The target is a Rieske domain-containing protein from Roseivirga: MGSAYRRVKIFNSQSAMEQVFVEKAIRVLRVGEQKVCLAKTKGEFFAFEALCPHQKQPLSEGSLNAFEEIICPLHFYRFNLKTGQEANRLCQDLKTFPLEIEADGVYVRVY

The starting binder is an antibody Fv: VH: QVQLVQSGAEVKKPGSSVKVSCKASGGTFDDVELSWVRQAPGQGLEYLGYILPEDGATRYNQKFKGRVTITADKSTSTAYMELSSLRSEDTAVYYCARGLSSLPGFDNKSYWGQGTMVTVSS VL: DVVMTQSPLSLPVTLGQPASISCRSSQSRHYPHIDPYVYWFQQRPGQSPRRLIYKNYKRDSGVPDRFSGSGSGTDFTLKISRVEAEDVGVYYCMQDLQPPYTFGQGTKLEIK

Co-folded model of the target and the binder:
């Protein structure tokens, strides 16, 4: 059985999304009862779970580096935004969510 | 340390235009948004717009309906704000500010220019 | 536009006592599922504004730790644990979610 997911429209257009993101911005979206971080780096957008897998530190309080990693501010774990893998394999992977940009809006697939 | 130095005070007639400059020194100019904010005498702050000097992208407060134009010259580290079709209600101190909202990157600071008084009177 | 409503608008405080300033945002019609970040600025008499707090609670470099920010959703607070004479001025909140960025009306802090 594959993973159940919800496909949720988070913006009415790519332009609407671009309007509220400067480079390296991180924002928290409420997707039902779930919180999702959305980040922009090097002109690309990445969605991921809002709490660090290690000790649930809010990742919106972290930083983005030049290697497309989100850095947790508590213990400085670095998670690859494309794969979710922690750089040194010291904790479980960060859950990432696919973004789908379509003619009628921007969608996130949450699990 | 970054400093933002603005051009001097201006007195203008209604219907004319004003162009205020904002020169950055002592730091990188083009990797953070640069915003313009005004303050009428005895009043609060009002946002006009911003520019991203790296690529020239701009965003404006639609209240001004195209009367405001923001530009930047990376070679001189200078930004400009031009307000056209001036009215007496445009009398205010005009500020430039670097990193008004979030500052991505390495320094968690924002910087404001000293302000430029623009007086619109007949 | 998102409206930022500050209270109180005038805040007389005894030197050395705490102060608290509230800011409430209206709901964004375009981004109702995204919480705004709120920023706090201080403008001392005769000076340009300076940012104190970014992203709700983070202090800018050089801002004394007696200043703290808190809040989420639509309700935000700036606190000064012990007011000093240099804290006299007008304080503004600002939201960065829906352009244009908008400021509250300002709160004038005075020593009584």
């Amino acid at each position: 059985m594959g993973s159940a997911y919800r496909r949720v429209k988070i913006f009415n257009s790519q332009s609407a999304m671009e309007q509220v993101f400067v480079e390296k911005a991180i924002r928290v979206l409420r997707v039902g009862e779930q919180k999702v971080c959305l980040a922009k780096t090097k002109g690309e957008f990445f969605a991921f779970e809002a709490l660090c897998p290690h000790q649930k530190q809010p990742l919106s309080e972290g930083s983005l580096n030049a290697f497309e990693e989100i850095i947790c501010p508590l213990h400085f774990y670095r998670f690859n935004l494309k794969t979710g893998q922690e750089a040194n394999r010291l904790c479980q992977d960060l859950k990432t969510f696919p973004l789908e940009i379509e003619a009628d809006g921007v969608y996130v697939r949450v699990y | 340390q970054v400093q933002l130095v603005q051009s001097g005070a201006e007195v203008k007639k209604p219907g004319s235009s004003v162009k205020v400059s904002c020169k950055a020194s002592g730091g990188t100019f083009d990797d953070v948004e640069l915003s313009w904010v005004r303050q009428a005498p005895g009043q609060g702050l009002e946002y006009l717009g911003y520019i991203l000097p790296e690529d020239g992208a701009t965003r404006y407060n639609q209240k001004f309906k195209g009367r405001v134009t923001i530009t930047a010259d990376k070679s001189t580290s200078t930004a400009y704000m031009e307000l056209s079709s001036l009215r007496s209600e445009d009398t205010a101190v005009y500020y430039c500010a670097r990193g008004l909202s979030s500052l991505p990157g390495f320094d968690n600071k924002s910087y404001w220019g000293q302000g430029t008084m623009v007086t619109v009177s007949s | 536009d998102v409206v930022m409503t500050q209270s109180p608008l005038s805040l007389p405080v005894t030197l050395g006592q705490p102060a608290s300033i509230s800011c409430r945002s209206s709901q964004s019609r375009h981004y109702p599922h995204i919480d705004p970040y709120v920023y706090w600025f201080q403008q001392r008499p005769g000076q340009s504004p300076r940012r104190l707090i970014y992203k709700n609670y983070k202090r800018d470099s050089g801002v004394p730790d007696r200043f703290s920010g808190s809040g989420s959703g639509t309700d935000f607070t700036l606190k000064i644990s012990r007011v000093e004479a240099e804290d006299v001025g007008v304080y503004y909140c600002m939201q960065d979610l829906q352009p244009p960025y908008t400021f509250g009306q300002g709160t004038k802090l005075e020593i009584k």

The site centred on target strands running from Val8 to Phe11 and Lys24 to Val31, with the helix and loop residues between them and a patch around Glu61. The light chain made most of the starting contacts, chiefly through CDR-L1. Numbering is sequential along each chain. All structures and outcomes here were computed, and none was measured in an assay.

## Light tyrosine 31 to valine

In CDR-L1, Tyr31 rested against target Phe11, Ala16 and Val20, and hydrogen-bonded to Gln19 and the Ala16 backbone. With valine, predicted binding decreased from the starting design. No reliable pose emerged, but valine is probably too short for this patch, and it lacks a hydroxyl.

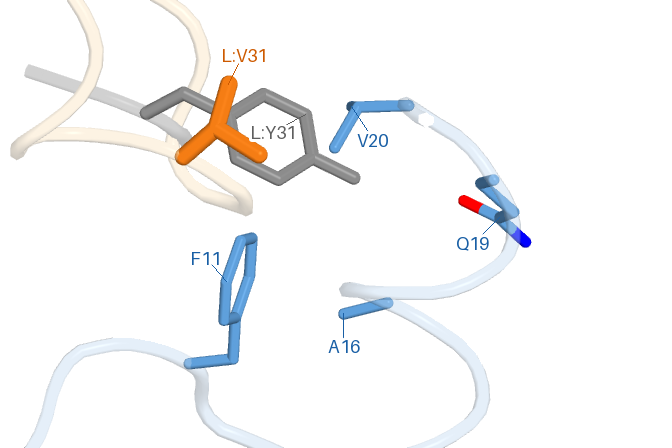
Light tyrosine 31 (gray) to valine (orange), with target Phe11, Ala16, Gln19 and Val20 in blue. Dashes in these pictures mark polar contacts in a single prediction; only those that persist from model to model count as bonds in the text.

## Heavy arginine 59 to lysine

Arg59, in CDR-H2, only grazed target Glu18 and Gln19. The model suggested that lysine left recognition about the same. It made no lasting contact, and there was apparently little to lose.

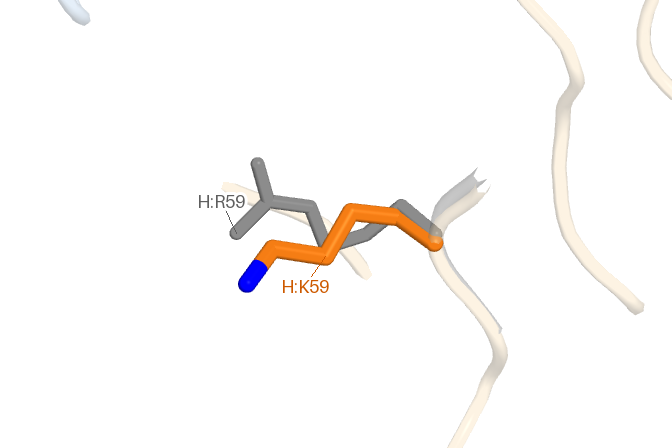
Heavy arginine 59 to lysine, with the old binder laid onto the new pose.

## Light leucine 97 to glutamate

Leu97, in CDR-L3, brushed target Val20 and Arg27. The predicted consequence for complex formation was a loss. The variant could not be placed with confidence, and such faint contacts explain little, though a charge may be costly beside target Val20.

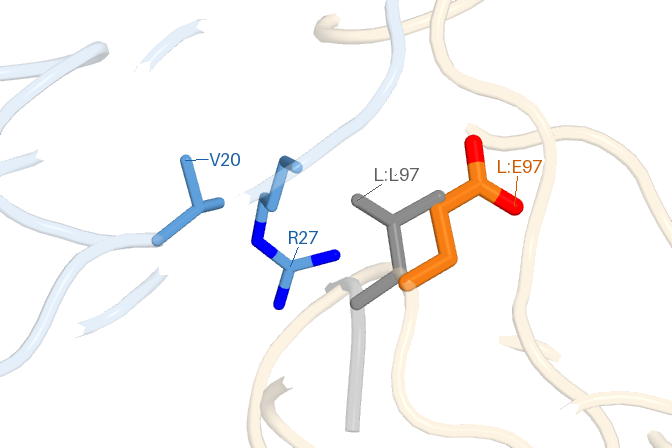
Light leucine 97 to glutamate, with target Val20 and Arg27.

## Light proline 99 to leucine

Pro99, also in CDR-L3, was just within reach of target Gln19 and Val20. Predicted binding showed essentially no change. Leucine found no stable partner, which suggests a peripheral position.

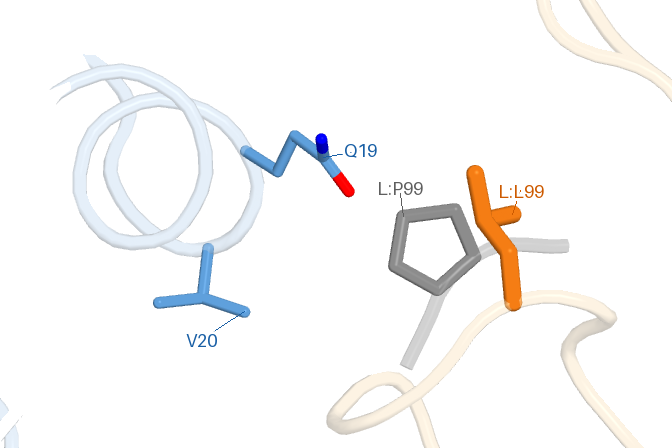
Light proline 99 to leucine, with target Gln19 and Val20.

## Light histidine 33 to tryptophan

His33, in CDR-L1, lay against target Ile10 and Leu29 and hydrogen-bonded to the backbones of Ile10 and Arg30. Modelled recognition was largely unaffected. Tryptophan kept those interactions and reached target Phe11, while heavy Pro104 picked up target Ile26. Light Tyr31 lost its packing against target Ala16, so the changes may have cancelled out.

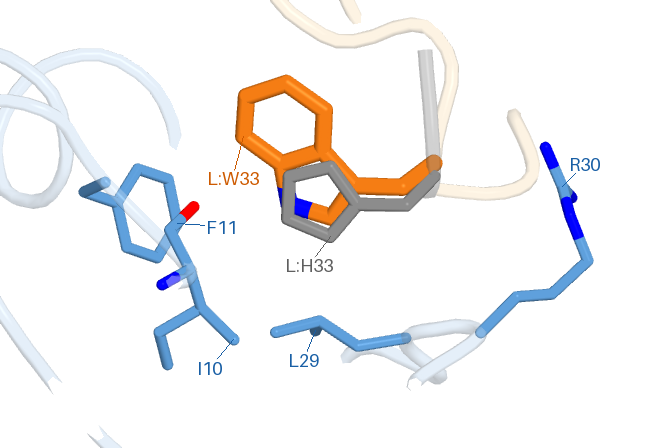
Light histidine 33 to tryptophan, with target Ile10, Phe11, Leu29 and Arg30.

## Heavy proline 104 to lysine

Pro104, in CDR-H3, sat against target Glu23 and Lys24. The substitution brought a predicted gain in complex formation, and this variant replaced the start as the best design so far. The pose shifted, yet lysine held no consistent contact, so its own interactions do not explain the gain. Removing proline may have let the loop settle differently.

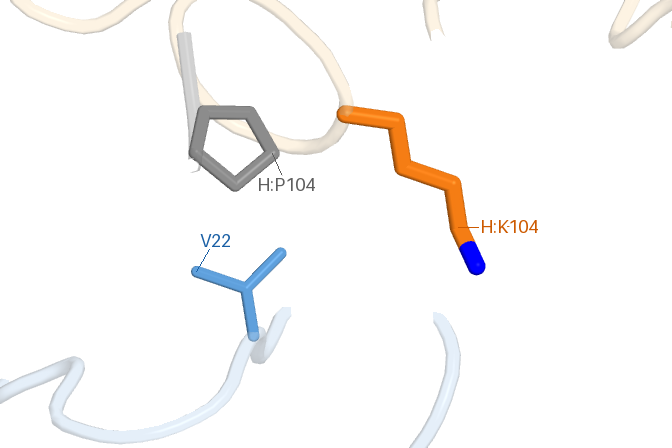
Heavy proline 104 to lysine near target Val22, with the old binder laid onto the new pose.

## Light isoleucine 34 to glutamine

Ile34, in CDR-L1, nestled among target Phe11, Arg27 and Leu29. Predicted binding fell sharply against the best design so far. There was no dependable pose, but a polar amide is probably a poor substitute on this largely hydrophobic surface.

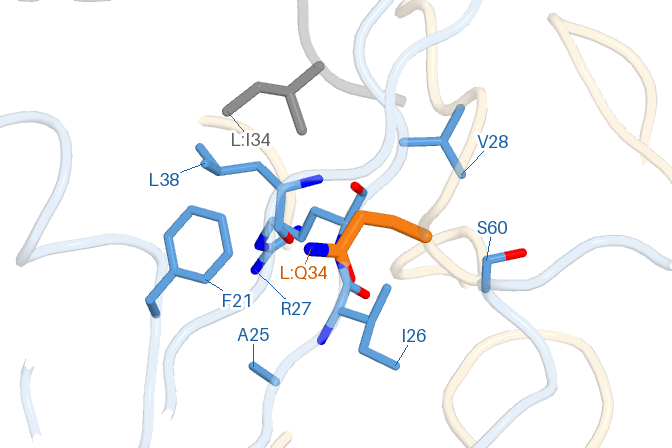
Light isoleucine 34 to glutamine, laid onto the earlier design's pose, with target residues including Ile26, Arg27 and Val28.

## Light tyrosine 37 to glycine

Tyr37, in CDR-L1, hydrogen-bonded to the target's Ile26 backbone and leaned on Arg27. The model indicated little effect on recognition, and tyrosine stayed.

Glycine made no regular contact, and the pose moved. Light His33 lost hydrogen bonds to the target backbone at Lys9 and Arg30, and light Tyr57 stopped packing against target Glu61. In possible compensation, heavy Tyr50 and Leu52 met target Val22, and heavy Arg59 bonded to the target's Gln19 backbone.

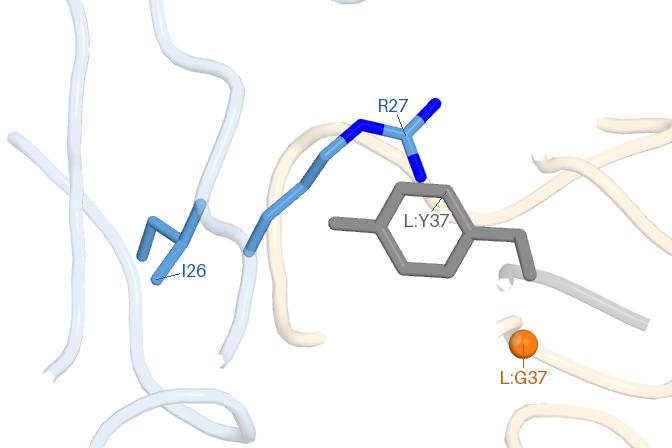
Light tyrosine 37 to glycine, with target Ile26 and Arg27.

## Light tyrosine 31 to leucine

Tyr31 still covered target Phe11, Ala16 and Val20 and bonded to the Ala16 backbone. For complex formation, leucine meant a computed loss. No clear pose resulted, but hydrophobic character alone seemed insufficient to replace the ring and hydroxyl.

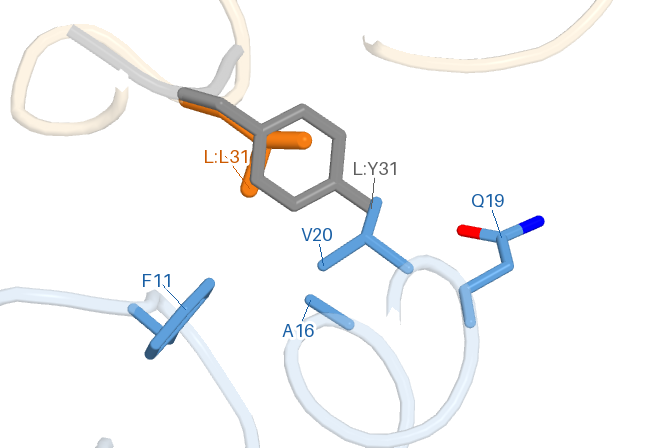
Light tyrosine 31 to leucine, with target Phe11, Ala16, Gln19 and Val20.

## Heavy glycine 105 to tyrosine and light aspartate 35 to valine

Heavy Gly105, in CDR-H3, had no settled contact. Light Asp35, in CDR-L1, paired backbone to backbone with target Val28 and formed a salt bridge with target Arg30. Predicted binding increased greatly, and both substitutions entered the best design so far.

Heavy Tyr105 lay over target Glu61 and Gly62. Light Val35 kept the backbone pairing and traded the salt bridge for packing against target Val28 and Leu29. As the pose shifted, heavy Leu103 left target Val22 for Arg27 and a backbone bond with Ile26, while heavy Arg59 bonded to the target's Glu18 backbone. Light Tyr37 lost its bond to target Ile26, and light Tyr57 its packing against target Glu61. Better packing plausibly helped, but neither substitution can be credited alone.

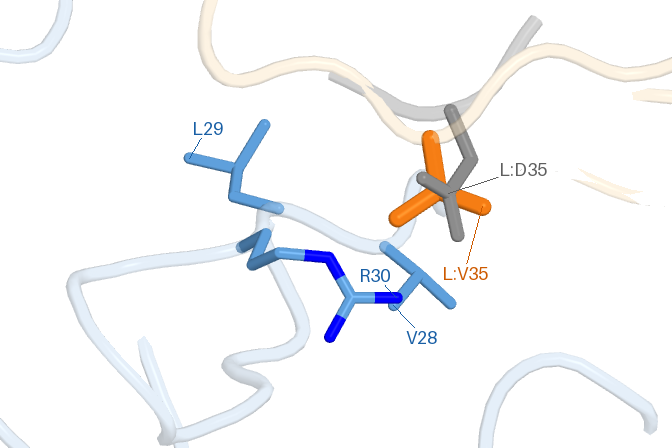
Light aspartate 35 to valine, with target Val28, Leu29 and Arg30.

## Light tyrosine 31 to lysine

Tyr31 had kept its contacts with target Phe11, Ala16 and Val20. The model suggested that lysine severely hindered recognition. It gave no trustworthy pose, and the likely problem was a flexible, charged side chain replacing a ring on a nonpolar patch.

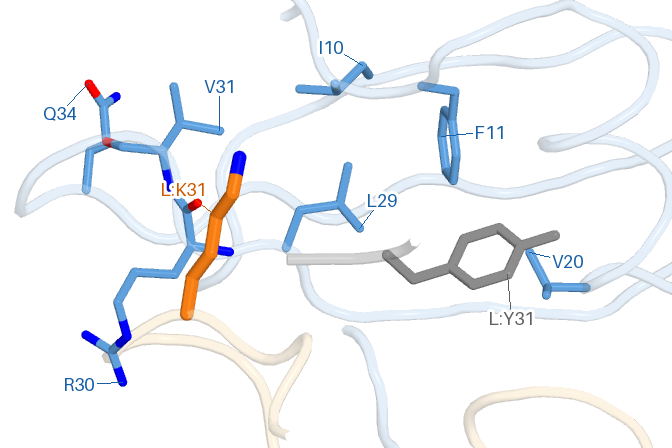
Light tyrosine 31 to lysine, laid onto the earlier design's pose, with target residues including Phe11, Val20 and Leu29.

## Light tyrosine 57 to threonine

Tyr57, in CDR-L2, hydrogen-bonded to target Glu61. The change in predicted binding was negligible. Threonine did not maintain the contact, and heavy Leu103 slipped off target Ala25, so both interactions appeared dispensable.

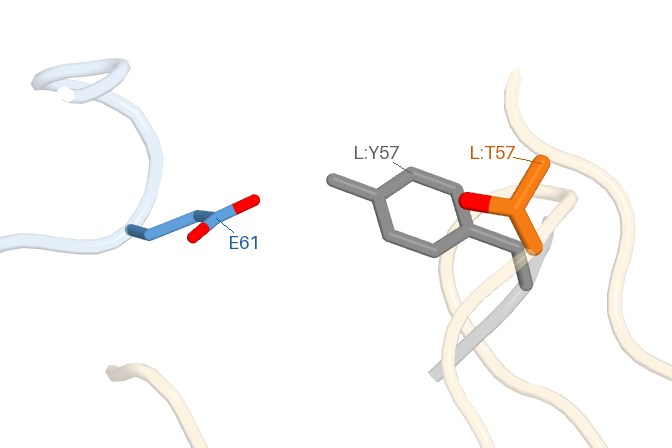
Light tyrosine 57 to threonine, with target Glu61.

## Light lysine 58 to alanine

Lys58, next along CDR-L2, pressed against target Glu61 and formed a salt bridge with it. Recognition was modelled as about the same. Alanine gave up both interactions, perhaps cheaply because water competes well for surface charges.

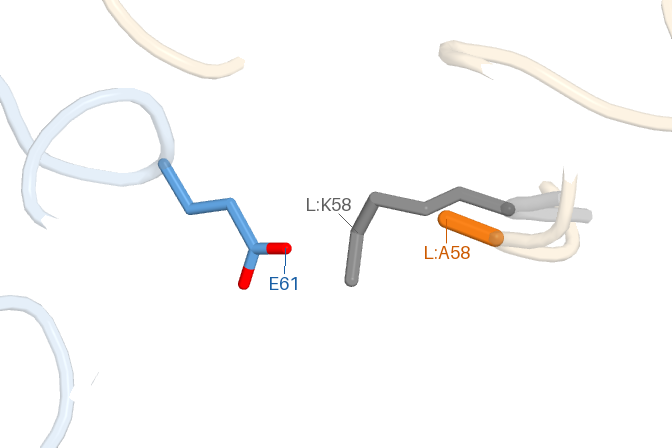
Light lysine 58 to alanine, with target Glu61.

## Heavy phenylalanine 106 to serine and light lysine 55 to histidine

Heavy Phe106, in CDR-H3, had no persistent target contact, while light Lys55, in CDR-L2, bonded to the target's Ser60 backbone. Together the substitutions made no appreciable difference to predicted complex formation. Neither new residue engaged the target steadily, and heavy Leu103 lost touch with target Ala25. These positions probably contributed little.

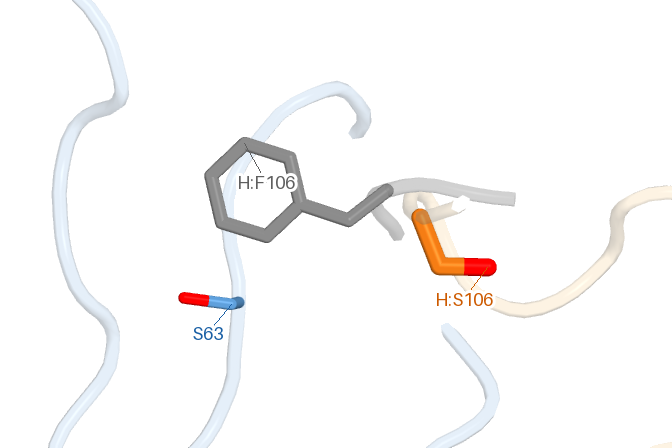
Heavy phenylalanine 106 to serine, with target Ser63.

## Light aspartate 96 to tyrosine

Asp96, in CDR-L3, hydrogen-bonded through its backbone to target Arg27, with which it had also formed a salt bridge in the starting design. Predicted binding dropped steeply. Tyrosine packed against that arginine without the hydrogen bond, and heavy Leu103 lost its backbone pairing with target Ile26. The added bulk, the missing negative charge or both may have unsettled this region.

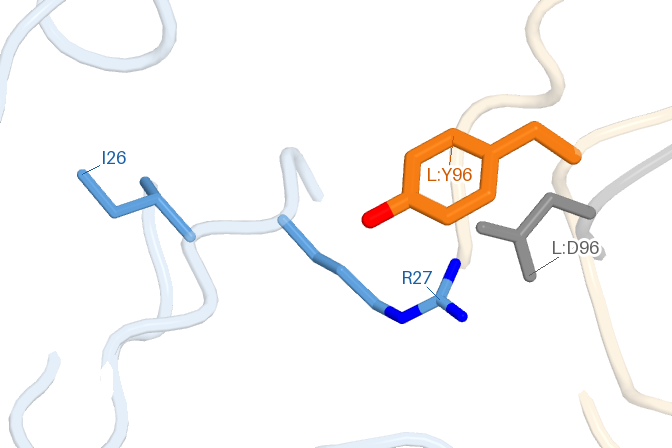
Light aspartate 96 to tyrosine, with target Ile26 and Arg27.

## Heavy glutamate 33 to leucine

Glu33, in CDR-H1, had no sustained contact with the target. The model suggested that leucine enhanced recognition, and it was kept. Leucine settled against target Val22, as did heavy Lys104, while heavy Leu103 lost contact with target Ala25. A nonpolar side chain probably suited that valine better than a carboxylate did.

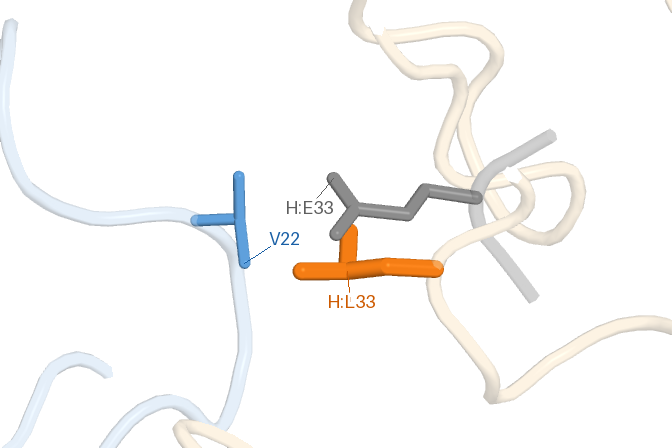
Heavy glutamate 33 to leucine, with target Val22.

## What this target wants from a binder

The best design overall carried heavy Leu33, Lys104 and Tyr105 with light Val35. It had a confidently modelled interface and was predicted to bind far better than the start.

Its sequence: VH: QVQLVQSGAEVKKPGSSVKVSCKASGGTFDDVLLSWVRQAPGQGLEYLGYILPEDGATRYNQKFKGRVTITADKSTSTAYMELSSLRSEDTAVYYCARGLSSLKYFDNKSYWGQGTMVTVSS VL: DVVMTQSPLSLPVTLGQPASISCRSSQSRHYPHIVPYVYWFQQRPGQSPRRLIYKNYKRDSGVPDRFSGSGSGTDFTLKISRVEAEDVGVYYCMQDLQPPYTFGQGTKLEIK

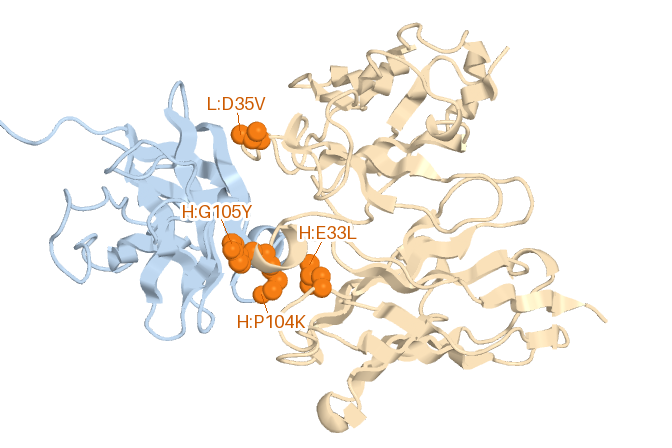
The final complex, with the target pale blue, the binder pale orange and side chains that differ from the start as orange spheres.

The predictions favor a hydrophobic CDR-L1 grip on target Phe11, Val20 and Leu29, using tyrosine at light 31 and isoleucine at light 34. Light 33 accepted histidine or tryptophan. Backbone hydrogen bonds from light 33, light 35 and heavy 103 ran along the target strand from Ile26 to Arg30, and aspartate was preferred at light 96 beside target Arg27.

They also favor nonpolar cover for target Val22, where heavy Leu33 joined heavy Tyr50 and Leu52. Lysine was preferred to proline at heavy 104, and heavy Tyr105 with light Val35 helped as a pair. The CDR-L2 contacts with target Ser60 and Glu61 could each be given up at little predicted cost.

The substitutions to avoid, on these predictions, are valine, leucine and especially lysine at light 31, glutamine at light 34, tyrosine at light 96 and glutamate at light 97.